# Tuning a nanobody against a bacterial four-helix bundle

The target is a bacterial four-helix bundle protein, and the sequence used here may be a single domain of it. The binding site lies along its helices, where the small and nonpolar side chains of T70, L73, A74 and I116 sit among charged ones such as D77, E78, E110 and K117.

Target sequence: MNYQSYKDLDIYKKAHKLAIEIHELSFKLPKFEMYEEGNQIRRSSKSVTSNIVEGFGRRRYKAEFVRFLTYSLASCDETRDHLDTLFETKSLKDKDKHGYFCEEYDHLGEMITNFIKSVELGHKTRIEDRVVNHKFLEGLWLKK

Starting nanobody: EVQLVESGGGLVQAGGSLRLSCVASGIISSSRTVAWYRQPPGNERDWVATIIRRLKLYADSVKGRFTVSRDNAKNTLYLQMNSLEPEDTATYYCWDIKSHIWGQGTLVTVSS

Modelled complex:
């Protein structure tokens, strides 16, 4: 498998999976949420993935890659906030689903944070070995 | 709706220091991410610094001279600018990444 696709990134895989799950969750919310916070959480969760993809496409330029990864992390935090708001307003009543998504987005946020740090330093850390190939990051960085 | 208000700009001699503040108001998110940009006279806005979670990120031109920090209790982002150079002359803006809202800007002029 070639490490030159955004689909090889663990942050992409997790973000993409969660975006699909949020999409499905949003249709189980009260109907008014379809066009309100249900819509907003669909957009923010999909923005996590789209910003990873856009940053990857610009990965030759460190500053551009980091910029879009920062947008992705901000969207991750926005999605996390939507989950709490949906739960606190009782539109999302299922405590187990709320707990699951909050834990998953907290973990995704830490993964993106660590990935940004790795790109900034131009090094692959051992924590991120399963997420990004060390040679791949060094190649991107050196070509900058 | 979020509003961003920058302050702390002014005239300073080269080698001097200034501290800029960006106060966020309106509907407050627990994880607000704000960045600093600057627009030199007659030029486009350039990214300066971002603080997100524990990460502090800087443009190469300001590394070692500028420090970004945040006080979450006050919803305030700070930019400490040291060893200022005439090339740092610009209108400084804060930018909310989520809402895409800019502040009004605060002018920094660095004289030789």
């Amino acid at each position: 498998m070639n490490y030159q696709s955004y689909k090889d990134l663990d942050i992409y895989k997790k973000a993409h999976k969660l975006a699909i799950e949020i999409h499905e969750l949003s249709f189980k919310l009260p109907k008014f949420e379809m066009y309100e916070e249900g819509n907003q959480i669909r957009r923010s969760s999909k923005s996590v993935t789209s910003n990873i993809v856009e940053g990857f496409g610009r990965r030759r330029y460190k500053a551009e890659f980091v910029r879009f990864l920062t947008y992705s992390l901000a969207s991750c935090d926005e999605t996390r906030d939507h989950l709490d708001t949906l739960f606190e307003t009782k539109s999302l009543k299922d405590k187990d689903k709320h707990g699951y998504f909050c834990e998953e987005y907290d973990h995704l946020g830490e993964m993106i944070t660590n990935f940004i740090k790795s790109v900034e330093l131009g090094h692959k850390t051992r924590i991120e070995d399963r997420v990004v190939n060390h040679k791949f990051l060094e190649g991107l960085w050196l070509k900058k | 709706e979020v509003q961003l208000v920058e302050s702390g700009g002014g005239l300073v001699q080269a080698g001097g220091s200034l501290r800029l503040s960006c106060v966020a108001s309106g509907i407050i998110s627990s994880s607000r991410t704000v960045a600093w940009y600057r627009q030199p006279p007659g030029n486009e806005r350039d990214w300066v610094a971002t603080i997100i979670r524990r990460l502090k990120l800087y443009a190469d031109s300001v590394k070692g001279r500028f420090t970004v920090s945040r006080d979450n209790a006050k919803n305030t982002l700070y930019l400490q600018m040291n060893s200022l150079e005439p090339e740092d002359t610009a209108t400084y803006y804060c930018w909310d990444i989520k809402s895409h809202i800019w502040g009004q800007g605060t002018l920094v002029t660095v004289s030789s």

Residues are numbered sequentially along each chain, with no antibody numbering scheme. Structures and binding effects alike are computed here, not measured.

At the start, the nanobody's CDR2 loop supplies most of the contacts. Its I52 rests on target T70, L73 and A74, its R53 forms salt bridges with target D77 and E110, and its L55 and L57 meet target I116. In CDR3, I97 lies against target Y71 and A74. Every mutation below is in the nanobody, and each variant is built on the current lead and compared with it.

## L57->V

Would you expect L57->V to loosen this binder's hold on the target?

Result: No, the predicted hold is about the same.

The shorter CDR2 side chain leaves target I116 and E120 for V66 and T70. Binder Y37 gains hydrogen bonds to target R67 and Y71, while binder R54 loses its salt bridge to target E110. Gains and losses appear to cancel, and the starting design remains the lead.

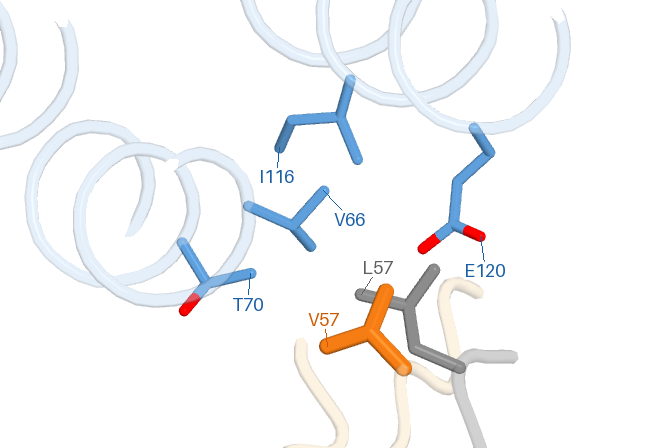
L57->V near target V66, T70, I116 and E120, with the old side chain in gray, the new one in orange and target residues in blue. Each close-up shows one of several predicted models, with close polar atoms joined by dashes; the description keeps to bonds found in a majority of the models.

## S29->A/L57->V/K98->R

Good or bad for binding: S29->A/L57->V/K98->R?

Result: Good, the model predicts.

In CDR3, K98 only rested against target E78, whereas arginine's broad charged tip forms salt bridges with both E78 and D81. V57 again moves to target V66 and T70, and CDR1 position 29 has no steady contact before or after. The pose shifts, bringing framework W47 against target A63 and R67. The new bridges are a plausible cause, though K98->R is not tested alone. This variant becomes the lead.

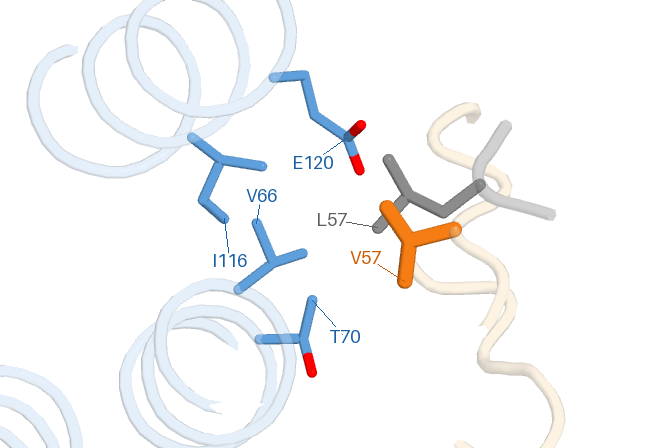
L57->V with target V66, T70, I116 and E120.

## R32->L/R54->D/L55->I

Which direction does binding move with R32->L/R54->D/L55->I?

Result: Upward, in the prediction.

Binder R54 had no steady partner left, and aspartate in its place forms a salt bridge with target K117. I55 keeps leucine's contacts with target T113 and I116 but drops K117, and CDR1 position 32 stays out of contact. Binder T50 gains target T70, while binder R98 loses its E78 bridge. Reversing a charge beside a lysine makes chemical sense, but the credit belongs to the trio, and all three carry forward.

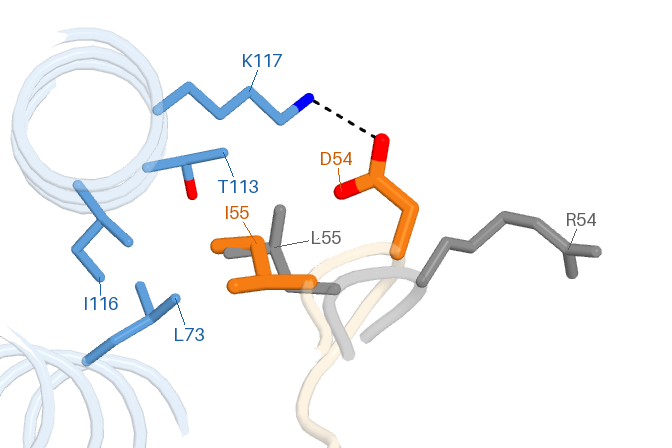
L55->I and R54->D with target L73, T113, I116 and K117.

## R53->A

Would you expect R53->A to loosen the hold?

Result: Yes, the predicted hold loosens sharply.

Binder R53 lies along target L73 and G109, forms a salt bridge with D77 and hydrogen-bonds to T113. Alanine has neither the reach nor the charge for this, and the model can no longer place the nanobody reliably. As a single mutation, this points directly to R53 as an anchor. The lead stands.

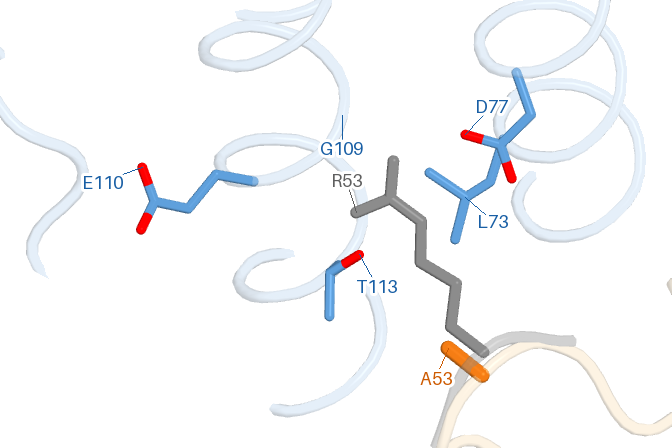
R53->A with target L73, D77, G109, E110 and T113.

## I52->S/V57->Y

Good or bad for binding: I52->S/V57->Y?

Result: Very bad, by the model's estimate.

Binder I52 covers target T70, L73 and A74, and V57 sits against target V66, T70 and E120. Serine removes nonpolar surface at the first site, while tyrosine adds a large ring at the second. Either could be responsible, and no dependable pose emerges to settle it. Both are dropped.

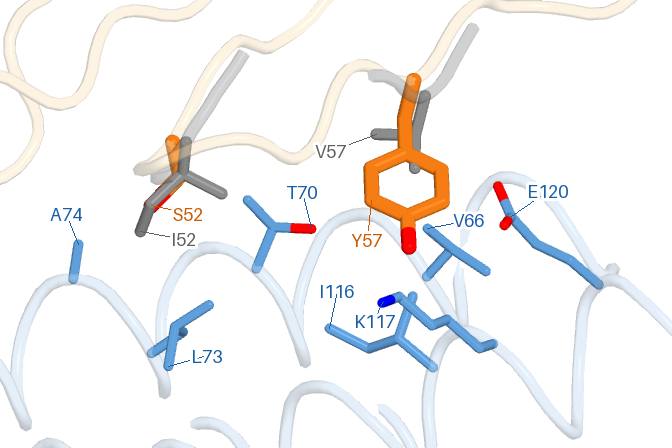
V57->Y and I52->S with target V66, T70, L73, A74 and E120.

## T33->S/A35->T/V57->Q

Which direction does binding move with T33->S/A35->T/V57->Q?

Result: Steeply downward, the model predicts.

In the lead, CDR1 residues T33 and A35 only graze target A74 and Y71, respectively. Glutamine at 57 brings a longer, polar side chain to a spot where valine fits against target V66 and T70. That makes it a suspect, but the variant's placement is too uncertain to assign blame. The lead is unchanged.

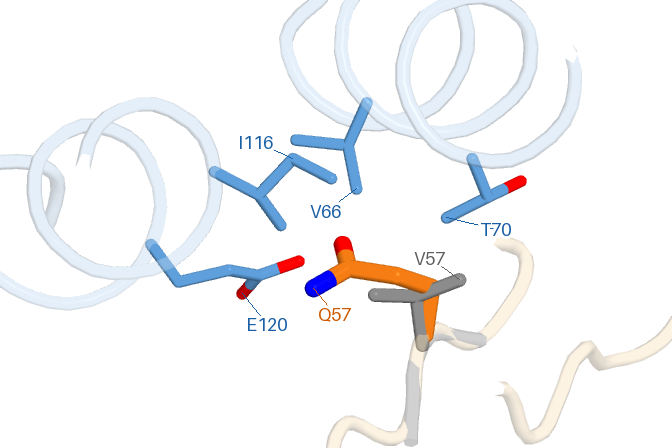
V57->Q with target V66, T70, I116 and E120, the variant laid onto the earlier design's pose.

## A35->I/R53->M/I55->F

Would you expect A35->I/R53->M/I55->F to loosen the hold?

Result: Yes, a much weaker hold is predicted.

Methionine keeps some of R53's length but cannot form its salt bridge with target D77. The other mutations add bulk near target Y71 (position 35) and T113 and I116 (position 55). No convincing complex forms. Losing R53 may be enough, given the alanine variant, though crowding could contribute. None of these is kept.

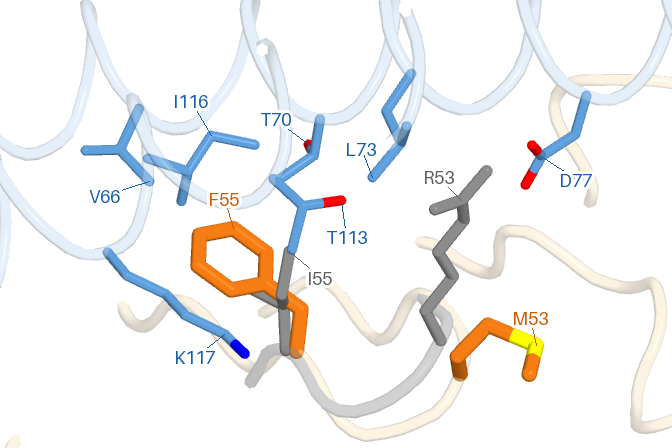
I55->F and R53->M with target L73, D77, T113 and I116, the variant laid onto the earlier design's pose.

## T50->L/V57->T/Y58->V

Good or bad for binding: T50->L/V57->T/Y58->V?

Result: Bad, with a large predicted drop.

All three sit in CDR2. L50 adds target R67 to threonine's contact with T70, and V58 loses tyrosine's faint touch on target A63. T57 keeps target V66 but loses T70 and E120. Threonine is shaped like valine with a hydroxyl replacing one methyl, so polarity may be unwelcome here, although the three effects cannot be separated. The lead stays.

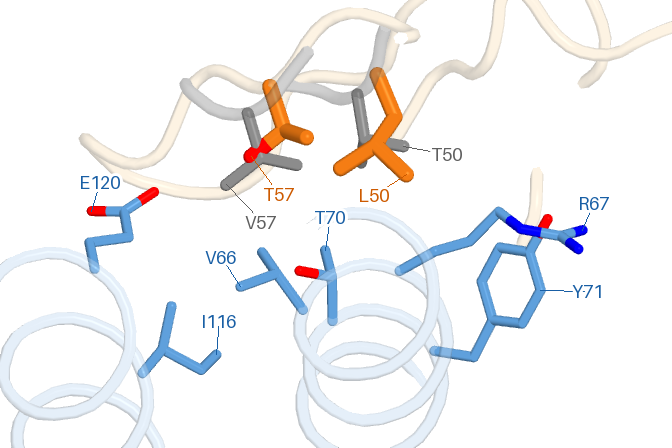
V57->T and T50->L with target V66, R67, T70 and E120.

## I97->L/S99->R

Which direction does binding move with I97->L/S99->R?

Result: Upward, according to the model.

In CDR3, L97 touches the same target residues as isoleucine did, Y71 and A74, and position 99 has no steady partner as serine or arginine. Leucine's different branching might fit better, or the added positive charge might suit the acidic surface nearby, but the contacts do not explain the gain. The pair joins the lead.

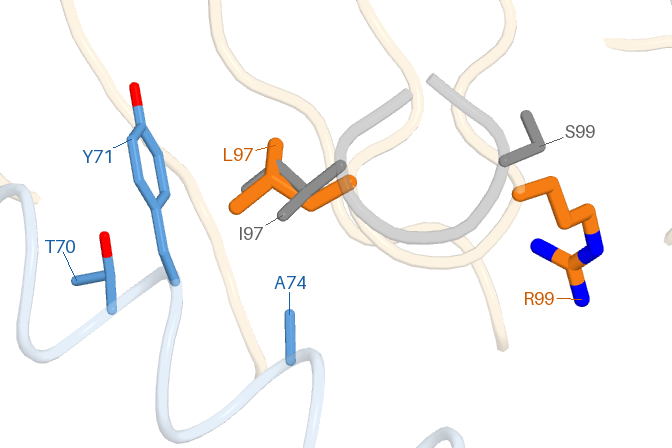
I97->L and S99->R with target T70, Y71 and A74.

## I52->T/R98->L

Would you expect I52->T/R98->L to loosen the hold?

Result: Yes, it loosens greatly in the model.

Binder T52 retains target L73 but loses T70 and A74. L98 rests against target E78 and gives up arginine's salt bridge with D81. Neighbors suffer too, with binder T50 losing target T70 and binder R53 losing target G109 and T113. As in the serine variant, a smaller, polar residue at 52 accompanies a steep fall, again alongside another mutation. Neither change is retained.

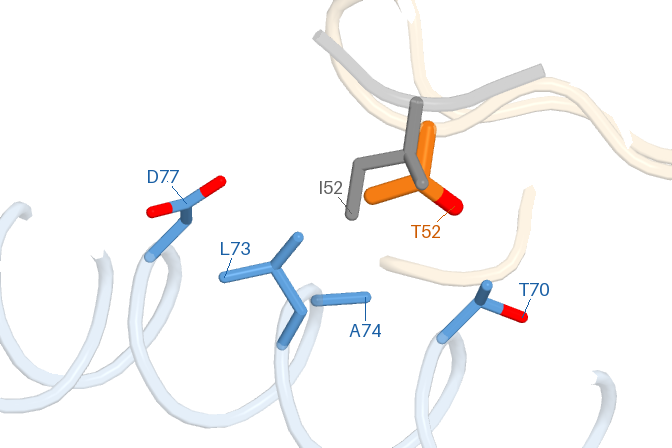
I52->T with target T70, L73, A74 and D77.

## L97->R

Good or bad for binding: L97->R?

Result: Bad, and by a wide predicted margin.

Arginine still touches target Y71 and adds a hydrogen bond to S75, but it loses A74. Elsewhere, binder T33 gains target A74 and binder T50 loses target T70. The likely lesson is that a new hydrogen bond does not pay for putting a charge on this largely nonpolar patch. The lead keeps L97.

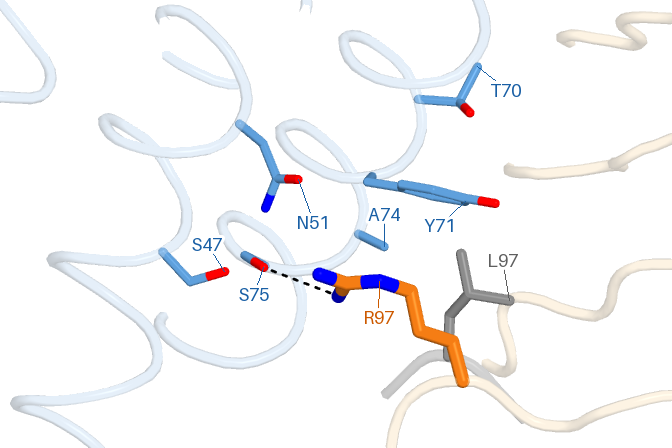
L97->R with target T70, Y71, A74 and S75.

## T33->S

Which direction does binding move with T33->S alone?

Result: Predicted binding moves upward.

Binder T33 only brushes target A74, and serine, one methyl group smaller, makes no steady contact. The contacts offer no clear explanation, though the extra room might let neighbors settle. This also suggests that A35->T or V57->Q drove the earlier loss in the variant containing T33->S. S33 enters the lead.

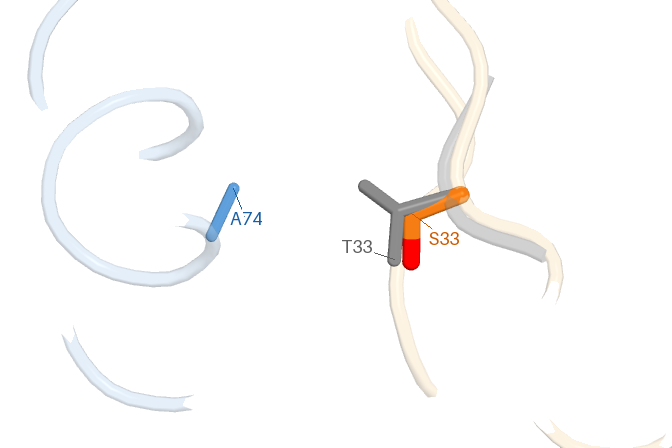
T33->S with target A74.

## V57->I

Would you expect V57->I to loosen the hold?

Result: Yes, the model expects it to loosen.

Isoleucine keeps valine's contacts with target V66, T70 and E120 and adds R67. Touching more of the target evidently need not help, and the extra carbon may crowd a spot that valine already fills in this pose. V57 stays.

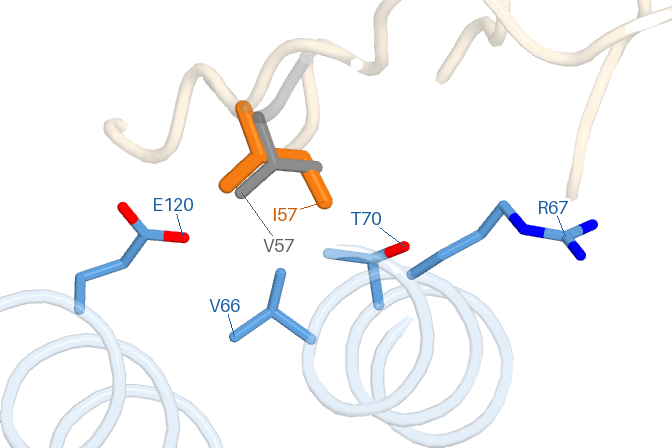
V57->I with target V66, R67, T70 and E120.

## T50->I/D54->W/V57->F

Good or bad for binding: T50->I/D54->W/V57->F?

Result: Very bad, in the prediction.

Binder positions 50 and 57 both meet target T70, and both grow here. Tryptophan at 54 also removes the salt bridge with target K117. The model finds no pose it trusts, so crowding and lost charge pairing remain possibilities. The variant is set aside.

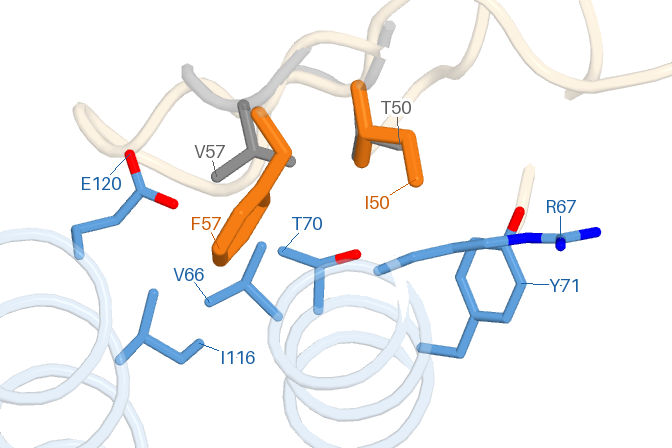
V57->F and T50->I with target V66, R67, T70 and Y71, the variant laid onto the earlier design's pose.

## D54->T/I55->L/H100->K

Which direction does binding move with D54->T/I55->L/H100->K?

Result: Downward, by the computed estimate.

In CDR3, K100 turns histidine's hydrogen bond with target E78 into a salt bridge, and L55 adds target K117 to its contacts with T113 and I116. However, T54 loses the salt bridge to K117, and binder V57 slips off target T70. The losses seem to outweigh the gains, so the lead holds.

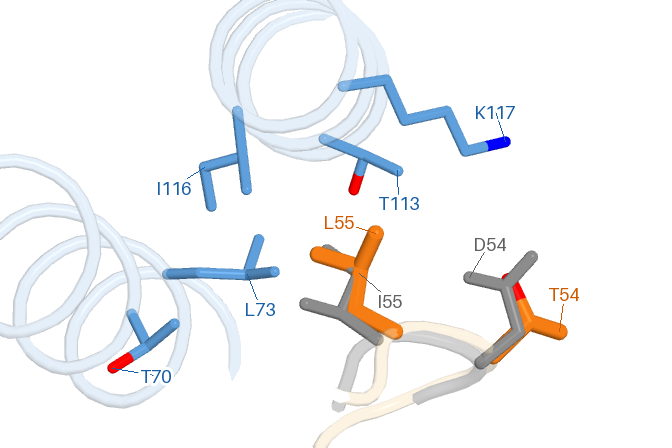
I55->L and D54->T with target T113, I116 and K117.

## D54->N/V57->L/L97->I

Would you expect D54->N/V57->L/L97->I to loosen the hold?

Result: Yes, the modelled hold is far weaker.

Asparagine resembles aspartate but lacks the charge that pairs with target K117. The other two mutations restore starting residues, at 57 beside target V66 and T70 and at 97 beside Y71 and A74. Each looks conservative, yet together they leave no reliable pose, perhaps because the interface has shifted since the start. The lead is retained.

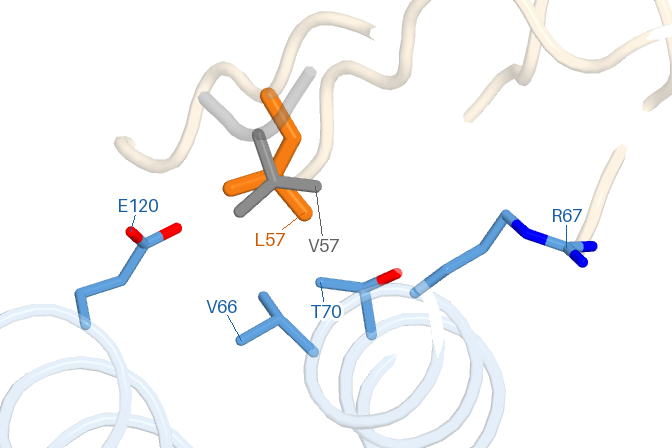
V57->L with target V66, R67, T70 and E120.

## D54->P/L97->Y/R98->K

Good or bad for binding: D54->P/L97->Y/R98->K?

Result: Bad, with a steep predicted fall.

Proline removes the bridge to target K117 and constrains the CDR2 backbone. Tyrosine puts a large ring where leucine meets target Y71 and A74, and lysine replaces an arginine that now rests against target D77. Without a credible complex, no single cause can be identified, and none of the three is adopted.

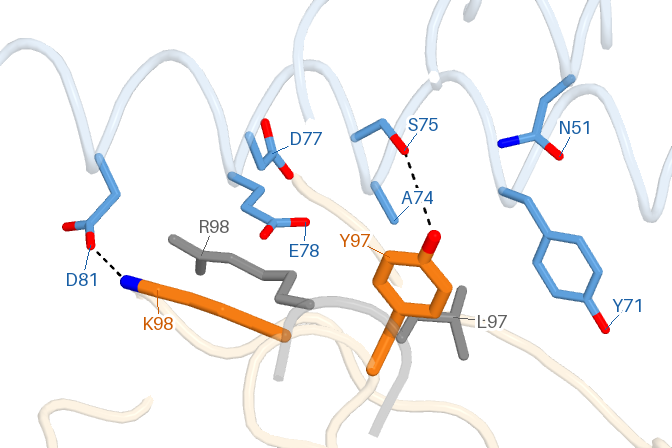
L97->Y and R98->K with target Y71, A74, D77, E78 and D81.

## What this target wants

The best design is the lead that emerges from T33->S. It carries S29->A/R32->L/T33->S/R54->D/L55->I/L57->V/I97->L/K98->R/S99->R, has a confidently modelled interface, and is predicted to bind far better than the start.

Final nanobody: EVQLVESGGGLVQAGGSLRLSCVASGIIASSLSVAWYRQPPGNERDWVATIIRDIKVYADSVKGRFTVSRDNAKNTLYLQMNSLEPEDTATYYCWDLRRHIWGQGTLVTVSS

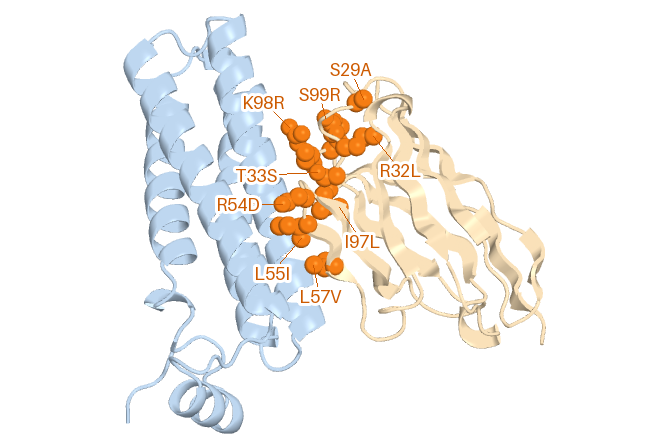
The whole final complex, with the target in pale blue, the binder in pale orange and side chains that differ from the start as orange spheres.

The predictions favor medium-sized nonpolar side chains along the target's helices: binder I52 on target T70, L73 and A74, I55 on T113 and I116, V57 on V66, T70 and E120, and L97 on Y71 and A74. Binder T50 adds to the cover of target T70. Aromatics extend the interface, with framework Y37 hydrogen-bonding to target R67 and Y71, framework W47 lying against A63 and R67, and CDR3's W95 against Y71.

Around that core, the predictions favor complementary charges. Binder R53, paired with target D77, has the clearest support. An acidic residue at 54 facing target K117 also looks useful, though it is never tested alone. Binder R98 and H100 border the target's acidic D77 and E78, and small serine is preferred to threonine at 33.

The clearest things to avoid are stripping away R53, putting arginine at 97 and enlarging V57, even to isoleucine, in the final pose. Combined mutations also caution against small polar residues at 52, polar ones at 57 and new aromatic rings at 54, 55, 57 or 97. In these models, a side chain that fits its patch counts for more than one that simply adds contacts.